Tuning a helical minibinder against a DinB-like protein

The target is a DinB-like domain-containing protein from an Anaerolineaceae bacterium: MIRPLTCYNEGNMGALAQFKKNALIADMVDTRAKILDAAITVPPPLRTEVFLGSWSLLDLLAHLAGWDDANRQAVEAVRAGQLPAFYEYAERDWHSFNTKLVAEYRLDDFDALVERVRSTQHRLVELLDAVPVEDFDRDYQVRFRKYKVTLSRLLRAEVKDEKEHLAQIRQITNLTR

The starting binder has 63 residues: QVSSSGSFTEAELRELYEEEQEEIENSEEGLIDALFFLMRQSFLMTPEEQEELEEELEEELEQ

The two are predicted to dock like this:
Amino acid sequence: MIRPLTCYNEGNMGALAQFKKNALIADMVDTRAKILDAAITVPPPLRTEVFLGSWSLLDLLAHLAGWDDANRQAVEAVRAGQLPAFYEYAERDWHSFNTKLVAEYRLDDFDALVERVRSTQHRLVELLDAVPVEDFDRDYQVRFRKYKVTLSRLLRAEVKDEKEHLAQIRQITNLTR
Amino acid sequence: QVSSSGSFTEAELRELYEEEQEEIENSEEGLIDALFFLMRQSFLMTPEEQEELEEELEEELEQ
């Protein structure tokens, strides 16, 4: 597609940046809503059955809640010019980091766990709404190995993860057919 | 299509956004995003599988 160079002025680039922030947050919120709708539809006996590696639905929901708080902390760390702690957790033993989050955030009461997942996302979205548009792609000089860590990159990874989890939850009922 | 005032319309912004997302997915940025994605998905793989995927992504990034 060919566009005039004059349309890439500061006003239009600012509008694009704002659109991108809004789209990312909307995608995050929409995906989470679909995840919770799908989770609530899973019959109660299946909610505690292992279906994803060593995880049941309760473990997966705990993982989501834990990452909401990990991402909140990561946003603050990056904006302060610091590498989020989980990147180097136990010499990049990310399996153990995920296990730790599940253990910390798991609740046996399904309804209480769903409310925890709503609450942790609400706090993350509240923080993101307050972050200025220009900060989402800003280079805070934070690097993992040699790769730039930005807020947008961090959050794109979260959205990608949740889209995979939506698909995984939907397969629970398909596998019992 | 840019509006007659030179300001992007909502439809143009969405088109530009979607083009950028596609470019990211097919670029070095997409490979870096995949590395960050592994952190969240690591519970599905052994340490050996994680290391292999990290090495594969790093090799691709250095080409």
């Amino acid at each position: 597609m060919i566009r005039p160079l004059t349309c890439y002025n500061e006003g239009n680039m600012g509008a694009l940046a704002q659109f991108k922030k809004n789209a990312l947050i909307a995608d995050m919120v929409d995906t989470r809503a679909k995840i919770l709708d799908a989770a609530i539809t899973v019959p109660p006996p299946l909610r505690t059955e292992v279906f994803l590696g060593s995880w049941s639905l309760l473990d997966l929901l705990a993982h989501l809640a834990g990452w909401d708080d990990a991402n909140r902390q990561a946003v603050e760390a990056v904006r302060a010019g610091q590498l989020p702690a989980f990147y180097e957790y136990a010499e990049r033993d990310w399996h153990s980091f995920n296990t730790k989050l599940v253990a910390e955030y798991r609740l046996d009461d399904f309804d209480a766990l769903v409310e925890r997942v709503r609450s942790t996302q609400h706090r993350l979205v509240e923080l993101l709404d307050a972050v200025p548009v220009e900060d989402f792609d800003r280079d805070y000089q934070v690097r993992f190995r040699k790769y730039k860590v930005t807020l947008s990159r961090l959050l794109r990874a979260e959205v990608k993860d949740e889209k995979e989890h939506l698909a995984q939850i939907r397969q629970i009922t398909n596998l019992t057919r | 299509q840019v509006s007659s005032s030179g300001s992007f319309t909502e439809a143009e912004l969405r088109e530009l956004y979607e083009e950028e997302q596609e470019e990211i997915e097919n670029s070095e940025e997409g490979l870096i995003d995949a590395l960050f994605f592994l952190m969240r998905q690591s519970f599905l793989m052994t340490p050996e599988e994680q290391e292999e995927l990290e090495e594969e992504l790093e090799e691709e990034l250095e080409q």

The binder's opening loop and first helix lie along the target's N-terminal region, around Asn12 and Phe19. Its second helix runs between aromatic target residues, including Trp67, Tyr87 and Trp94, and a charged stretch from Arg153 to Glu164. Its third helix meets the target loops bearing Arg92 and Arg145.

All structures and outcomes here come from a prediction model, and none from an experiment. Mutations are always in the binder, and each variant is compared with the template, the best design so far.

The first variant puts glutamine in place of both Phe8 and Leu16, arginine in place of Glu19 and tryptophan in place of Phe43. Predicted binding is weaker. Position 8 lets go of target Cys7 and Asn12, and position 19 loses its salt bridge to target Arg3, suggesting a looser N-terminal grip. Trp43 keeps target Leu52 and Trp55 but leaves His165.

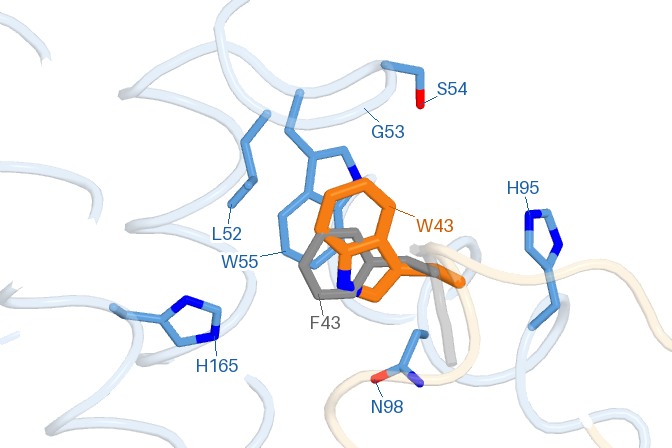
Tryptophan (orange) in place of Phe43 (gray), with target residues including Leu52, Trp55 and His165 in blue. Here and below, any dashes link polar atoms that lie close in one sampled model; the text goes by what most predictions agree on, which may be fewer bonds.

With phenylalanine in place of Leu44, the design is less likely to bind, by the model. Either side chain rests on target Leu52, but binder Ser42 loses its hydrogen bond to the target's His95 backbone. The larger ring may nudge the end of the second helix.

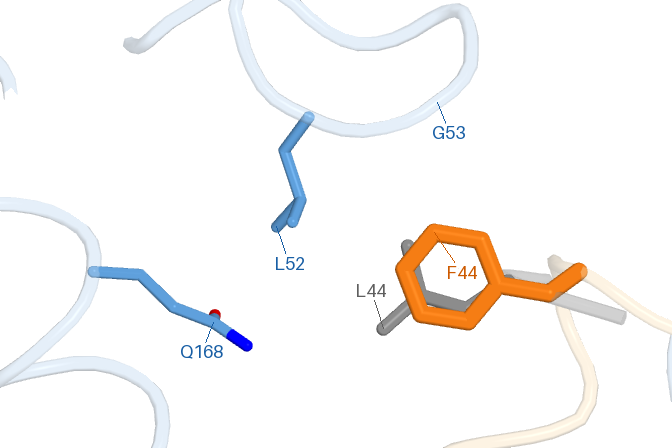
Phenylalanine in place of Leu44, near target Leu52 and Gln168.

Histidine in place of Ser7, lysine in place of Ile24, phenylalanine in place of Arg40 and arginine in place of Gln41 leave predicted binding about the same. Phe40 preserves arginine's packing, though not its polar bonds to target Asn71 and Glu158. Arg41 pairs with target Glu164, while Lys24 faces the like charge of target Arg156. Gains and losses may cancel, and the template stays.

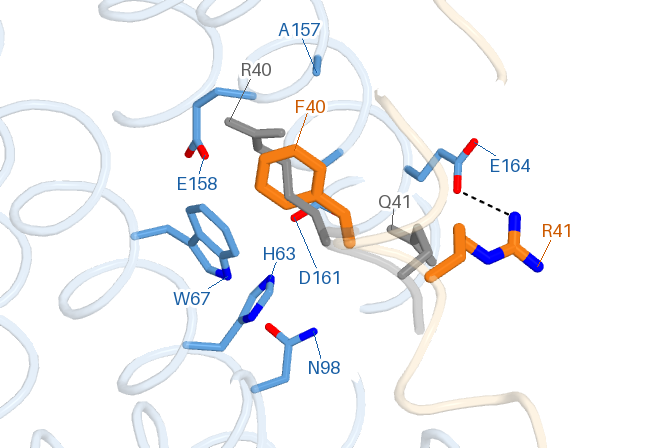
Phenylalanine and arginine in place of Arg40 and Gln41, near target Trp67, Glu158 and Glu164.

Next come isoleucine in place of Leu16, tyrosine in place of Glu19, arginine in place of Glu29 and asparagine in place of Arg40. Predicted binding is far weaker. Salt bridges to target Arg3, Arg153, Arg156 and Glu158 are lost, and the short Asn40 does not reach target Trp67. Any of these could contribute.

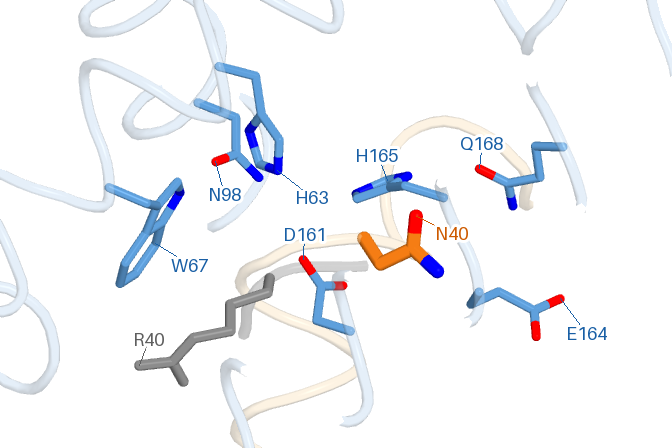
Asparagine in place of Arg40, near target Trp67, Asp161 and His165.

Proline in place of Met39 makes the design more likely to bind, by the model. This second-helix position trades target Phe144 for Trp67, keeping Phe86, Tyr87, Trp94 and a backbone hydrogen bond to Asn98. Proline often disrupts helices, but its compact, rigid ring appears to suit this aromatic pocket. The variant becomes the template.

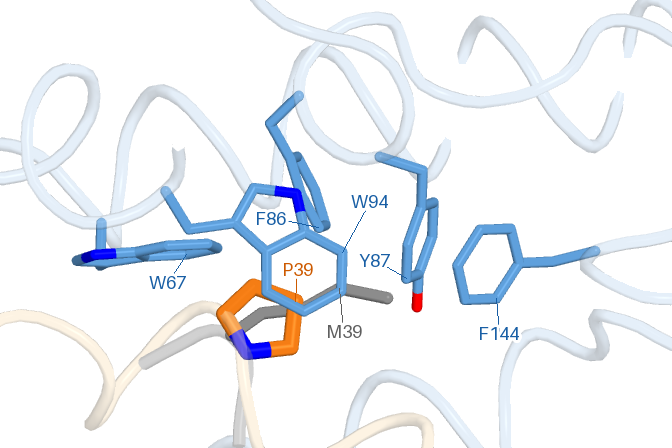
Proline in place of Met39, among target Trp67, Phe86, Tyr87 and Trp94.

Tryptophan in place of Phe8, aspartate in place of Glu29, leucine in place of Phe37 and glutamine in place of Arg40 give stronger predicted binding. The broad Trp8 ring adds target Tyr8, Met13 and Leu16 to that position's contacts. Asp29 still pairs with target Arg153, Leu37 exchanges target Glu164 for Ala157, and Gln40 retains only target Trp67 and Asp161. The extra packing at position 8 is a plausible cause, though it is not isolated. All four mutations join the template.

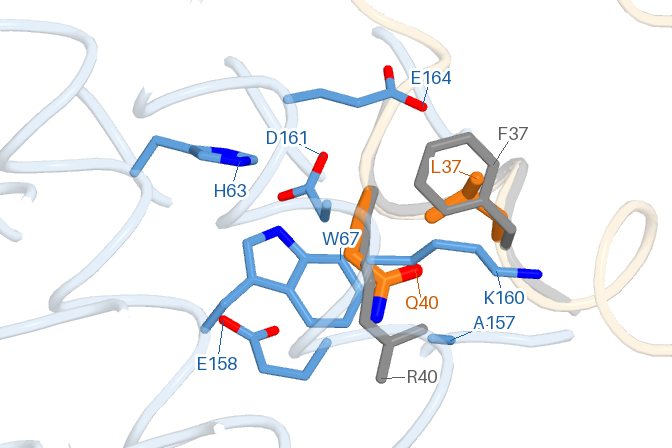
Glutamine and leucine in place of Arg40 and Phe37, near target Trp67, Ala157 and Asp161.

A variant with aspartate in place of Ser7, proline in place of Leu13, serine in place of Arg14 and methionine in place of Ile24 has weaker predicted binding. Position 13 loses target Leu16, and binder Trp8 slips off target Cys7 and Tyr8. Proline may distort the first helix and shift the loop before it.

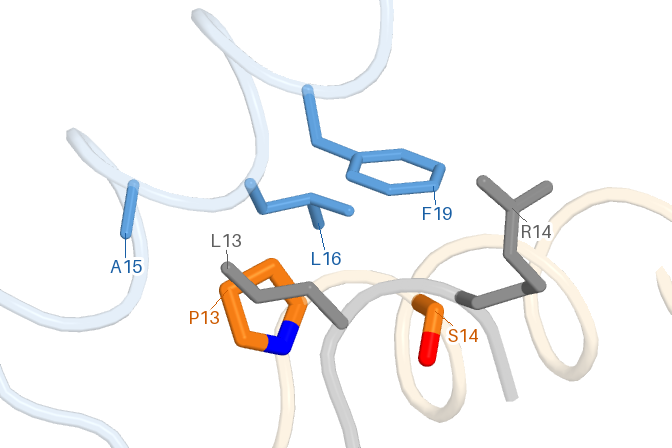
Proline and serine in place of Leu13 and Arg14, near target Ala15, Leu16 and Phe19.

With isoleucine in place of Arg14, glutamine in place of both Leu16 and Phe43, and tryptophan in place of Leu61, the design is far less likely to bind, by the model. Gln43 makes hydrogen bonds to target His95 and Thr99 but abandons Leu52 and His165, perhaps a poor exchange for aromatic packing. Binder Leu13 also loses target Phe19.

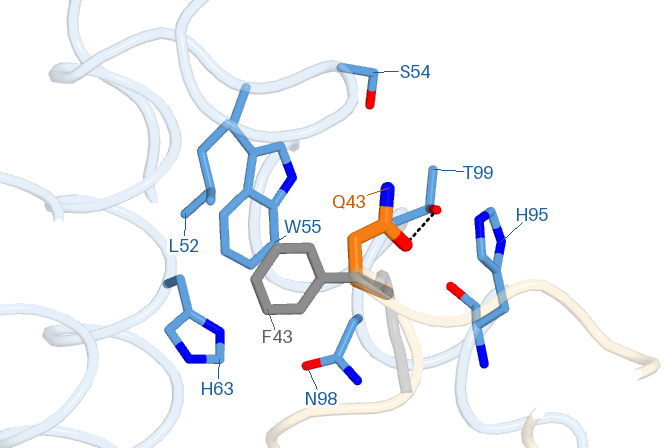
Glutamine in place of Phe43, near target Trp55, His95 and Thr99.

Glutamine in place of Ala34 leaves predicted binding essentially unchanged and is not kept. The alanine has no lasting target contact, and glutamine only grazes target Lys160, so this second-helix position seems peripheral.

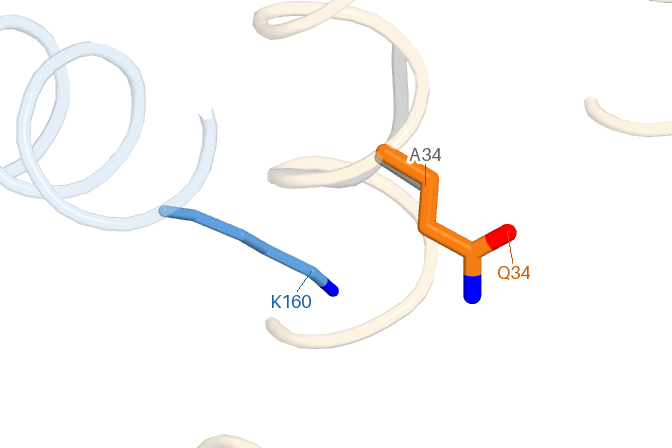
Glutamine in place of Ala34, beside target Lys160.

Another variant has serine in place of Glu10, lysine in place of Arg14, proline in place of Asp29 and leucine in place of Phe43. Predicted binding is much weaker. Pro29 cannot form the salt bridge to target Arg153. Leu43, although hydrophobic, leaves target Leu52 and His165 for His95, which hints that the ring's shape matters.

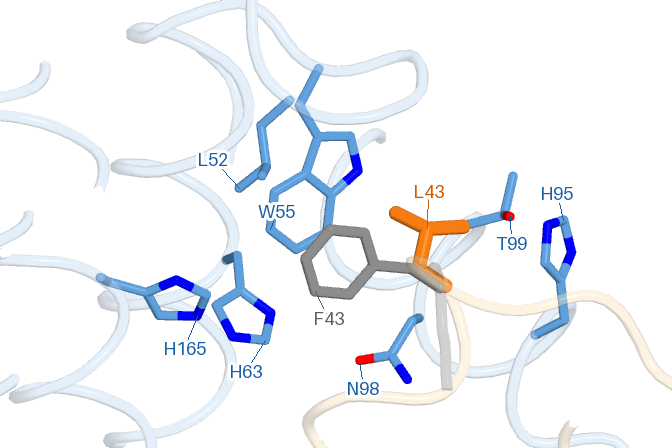
Leucine in place of Phe43, near target Leu52, Trp55 and His95.

Leucine in place of Asp33 makes the design less likely to bind, by the model. From the second helix, leucine still lies against target Arg153 and Arg156, but both salt bridges are gone. These arginines apparently favor an opposite charge over a greasy neighbor.

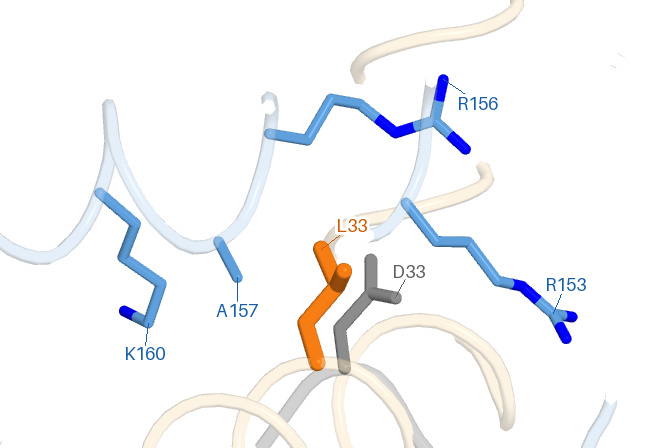
Leucine in place of Asp33, near target Arg153 and Arg156.

With arginine back in place of Gln40, predicted binding is about the same. Arginine restores the hydrogen bond to target Asn71 and the salt bridge to Glu158, but the cost of stripping water from charged groups may offset them. Both side chains touch target Trp67 and Asp161, and the template keeps glutamine.

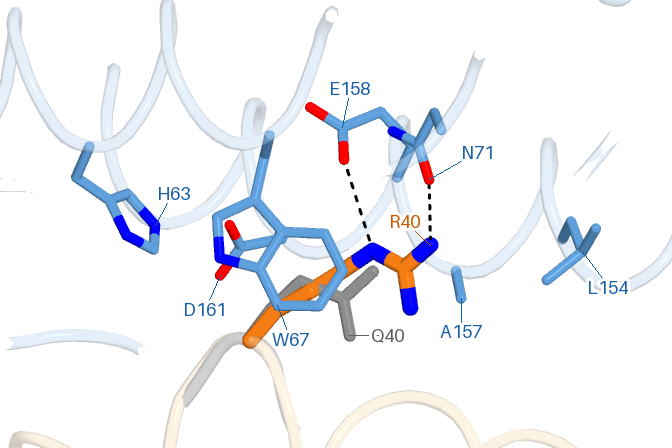
Arginine in place of Gln40, near target Trp67, Asn71 and Glu158.

Aspartate in place of Gly6, methionine in place of Phe36, tyrosine in place of Pro39 and glutamate in place of Gln41 make predicted binding far weaker. Position 36 loses target Phe144 and Tyr147, and Tyr39, possibly too bulky, loses target Trp67, Phe86 and Asn98. Where Gln41 donates hydrogen bonds to target Asp161 and Glu164, glutamate probably repels them.

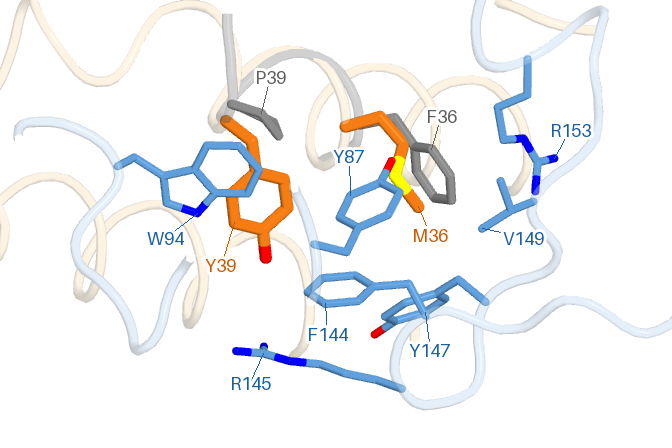
Tyrosine and methionine in place of Pro39 and Phe36, near target Tyr87, Trp94 and Phe144.

With methionine in place of both Leu16 and Glu20, tyrosine in place of Phe43 and phenylalanine in place of Glu54, the design is about as likely to bind, by the model. Tyr43 preserves the ring's contacts and adds a hydrogen bond to target His165. Positions 20 and 54 exchange salt bridges for wider packing, perhaps an even trade. The template is unchanged.

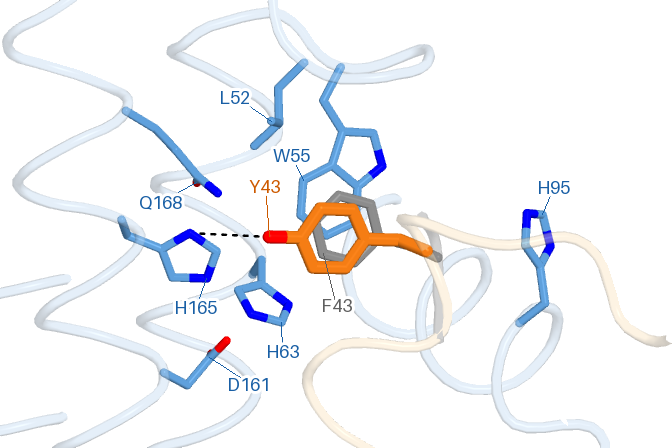
Tyrosine in place of Phe43, near target Leu52, Trp55 and His165.

Glutamine in place of Arg14, glutamate in place of Leu38, alanine in place of Ser42 and aspartate in place of Glu58 yield weaker predicted binding. Without a hydroxyl, position 42 loses its hydrogen bonds to target Asn98 and the backbone of Trp94 and His95. Glu38 sets a charge against that tryptophan and Asp58 falls short of target Tyr147, so the cost may be shared.

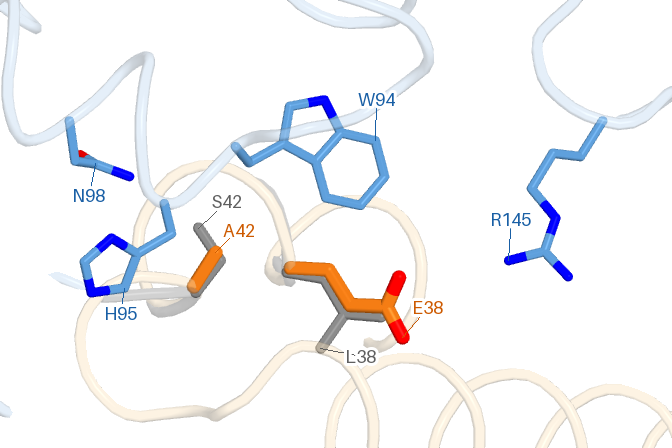
Alanine and glutamate in place of Ser42 and Leu38, near target Trp94, His95 and Asn98.

The next variant carries methionine in place of Leu13, lysine in place of Leu37, tryptophan in place of Leu38 and asparagine in place of Pro39. By the model, it is far less likely to bind. Position 38 leaves target Trp94, and the polar Asn39 loses target Trp67, Phe86 and Tyr87. A new salt bridge from Lys37 to target Glu164 seems unable to compensate.

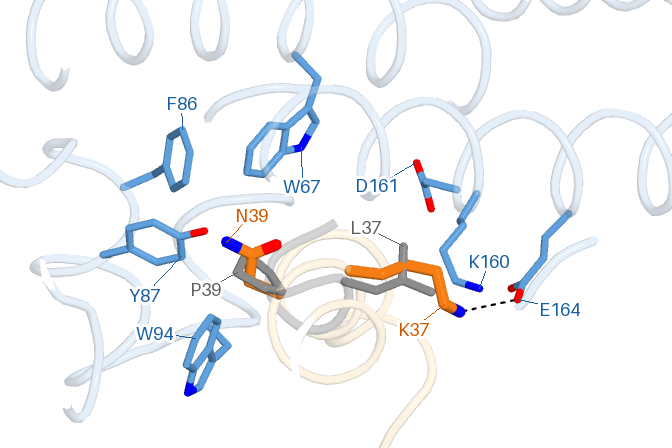
Asparagine and lysine in place of Pro39 and Leu37, near target Tyr87, Trp94 and Glu164.

Leucine in place of Glu58 makes little difference to predicted binding and is not carried forward. It still touches target Arg145, but the salt bridge there and the hydrogen bond to target Tyr147 vanish. These third-helix bonds look dispensable.

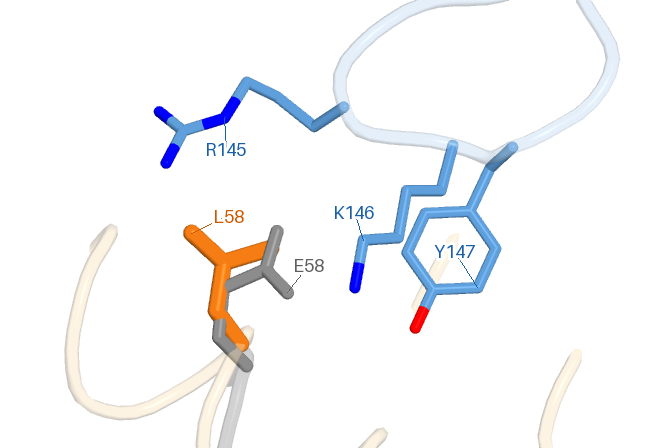
Leucine in place of Glu58, near target Arg145 and Tyr147.

With methionine in place of both Ile24 and Leu38, glutamate in place of Leu37 and lysine in place of Glu54, predicted binding is weaker. The methionines keep the old contacts, making charge the likelier cause. Glu37 pairs with target Lys160 but also approaches Glu164, while Lys54 forfeits the salt bridges to target Arg92 and Arg145 and sits near the latter's positive charge.

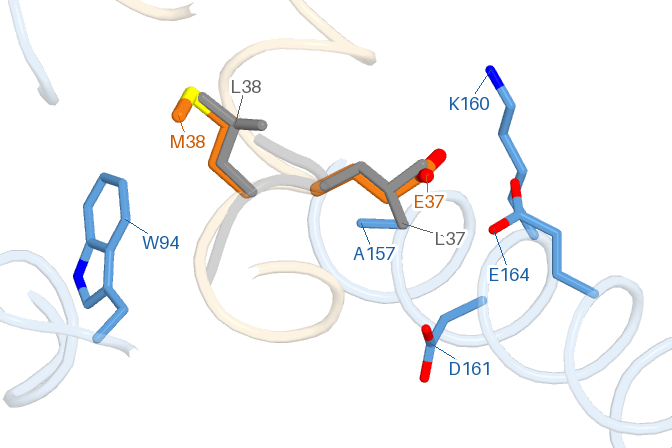
Glutamate and methionine in place of Leu37 and Leu38, near target Trp94, Lys160 and Glu164.

Glutamate in place of both Ser7 and Tyr17, threonine in place of Arg14 and methionine in place of Ile32 make the design much less likely to bind, by the model. Position 17 loses target Phe19, Lys20 and Ala23, position 14 also leaves Phe19, and binder Trp8 loses part of its footing. The first helix appears to loosen, and the template stays.

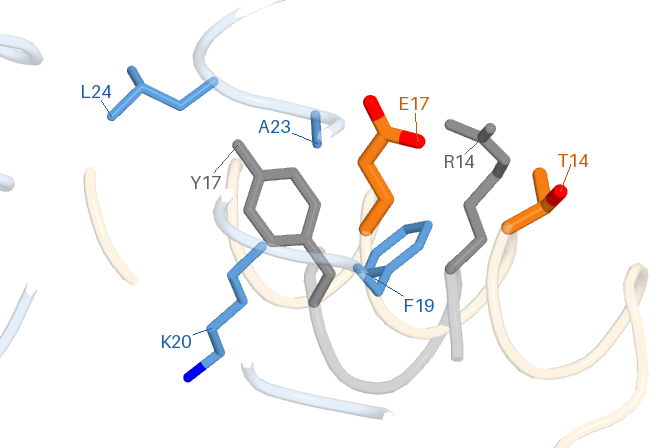
Glutamate and threonine in place of Tyr17 and Arg14, near target Phe19, Lys20 and Ala23.

The best design carries Trp8, Asp29, Leu37, Pro39 and Gln40, and its predicted binding is far stronger than the starting binder's, with a confidently modelled interface: QVSSSGSWTEAELRELYEEEQEEIENSEDGLIDALFLLPQQSFLMTPEEQEELEEELEEELEQ

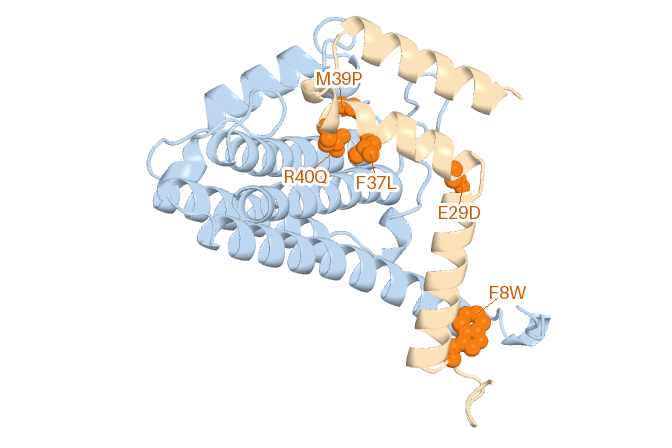
The final complex, with the target pale blue, the binder pale orange and side chains that differ from the start as orange spheres.

The predictions favor a second helix that fits the target's aromatic residues and complements its charges. Single mutations give the firmest lessons: proline at binder position 39 among target Trp67, Phe86, Tyr87 and Trp94, an acid at 33 facing target Arg153 and Arg156, and leucine over phenylalanine at 44.

Combined mutations suggest, less certainly, that the binder needs aromatic rings at 36 and 43, leucine at 38, a hydrogen-bonding serine at 42 and an acid at 29. At its N-terminal end, the predictions favor a large ring at 8, with Leu13 and Tyr17 against target Phe19. Binder positions 34, 40 and 58 allow some freedom, and extra polar bonds there bring no clear predicted gain. The changes to avoid are acids at 37 or 41 near target Glu164, positive charges at 29 or 54, a bulky ring or polar side chain at 39, and proline at 13 or 29.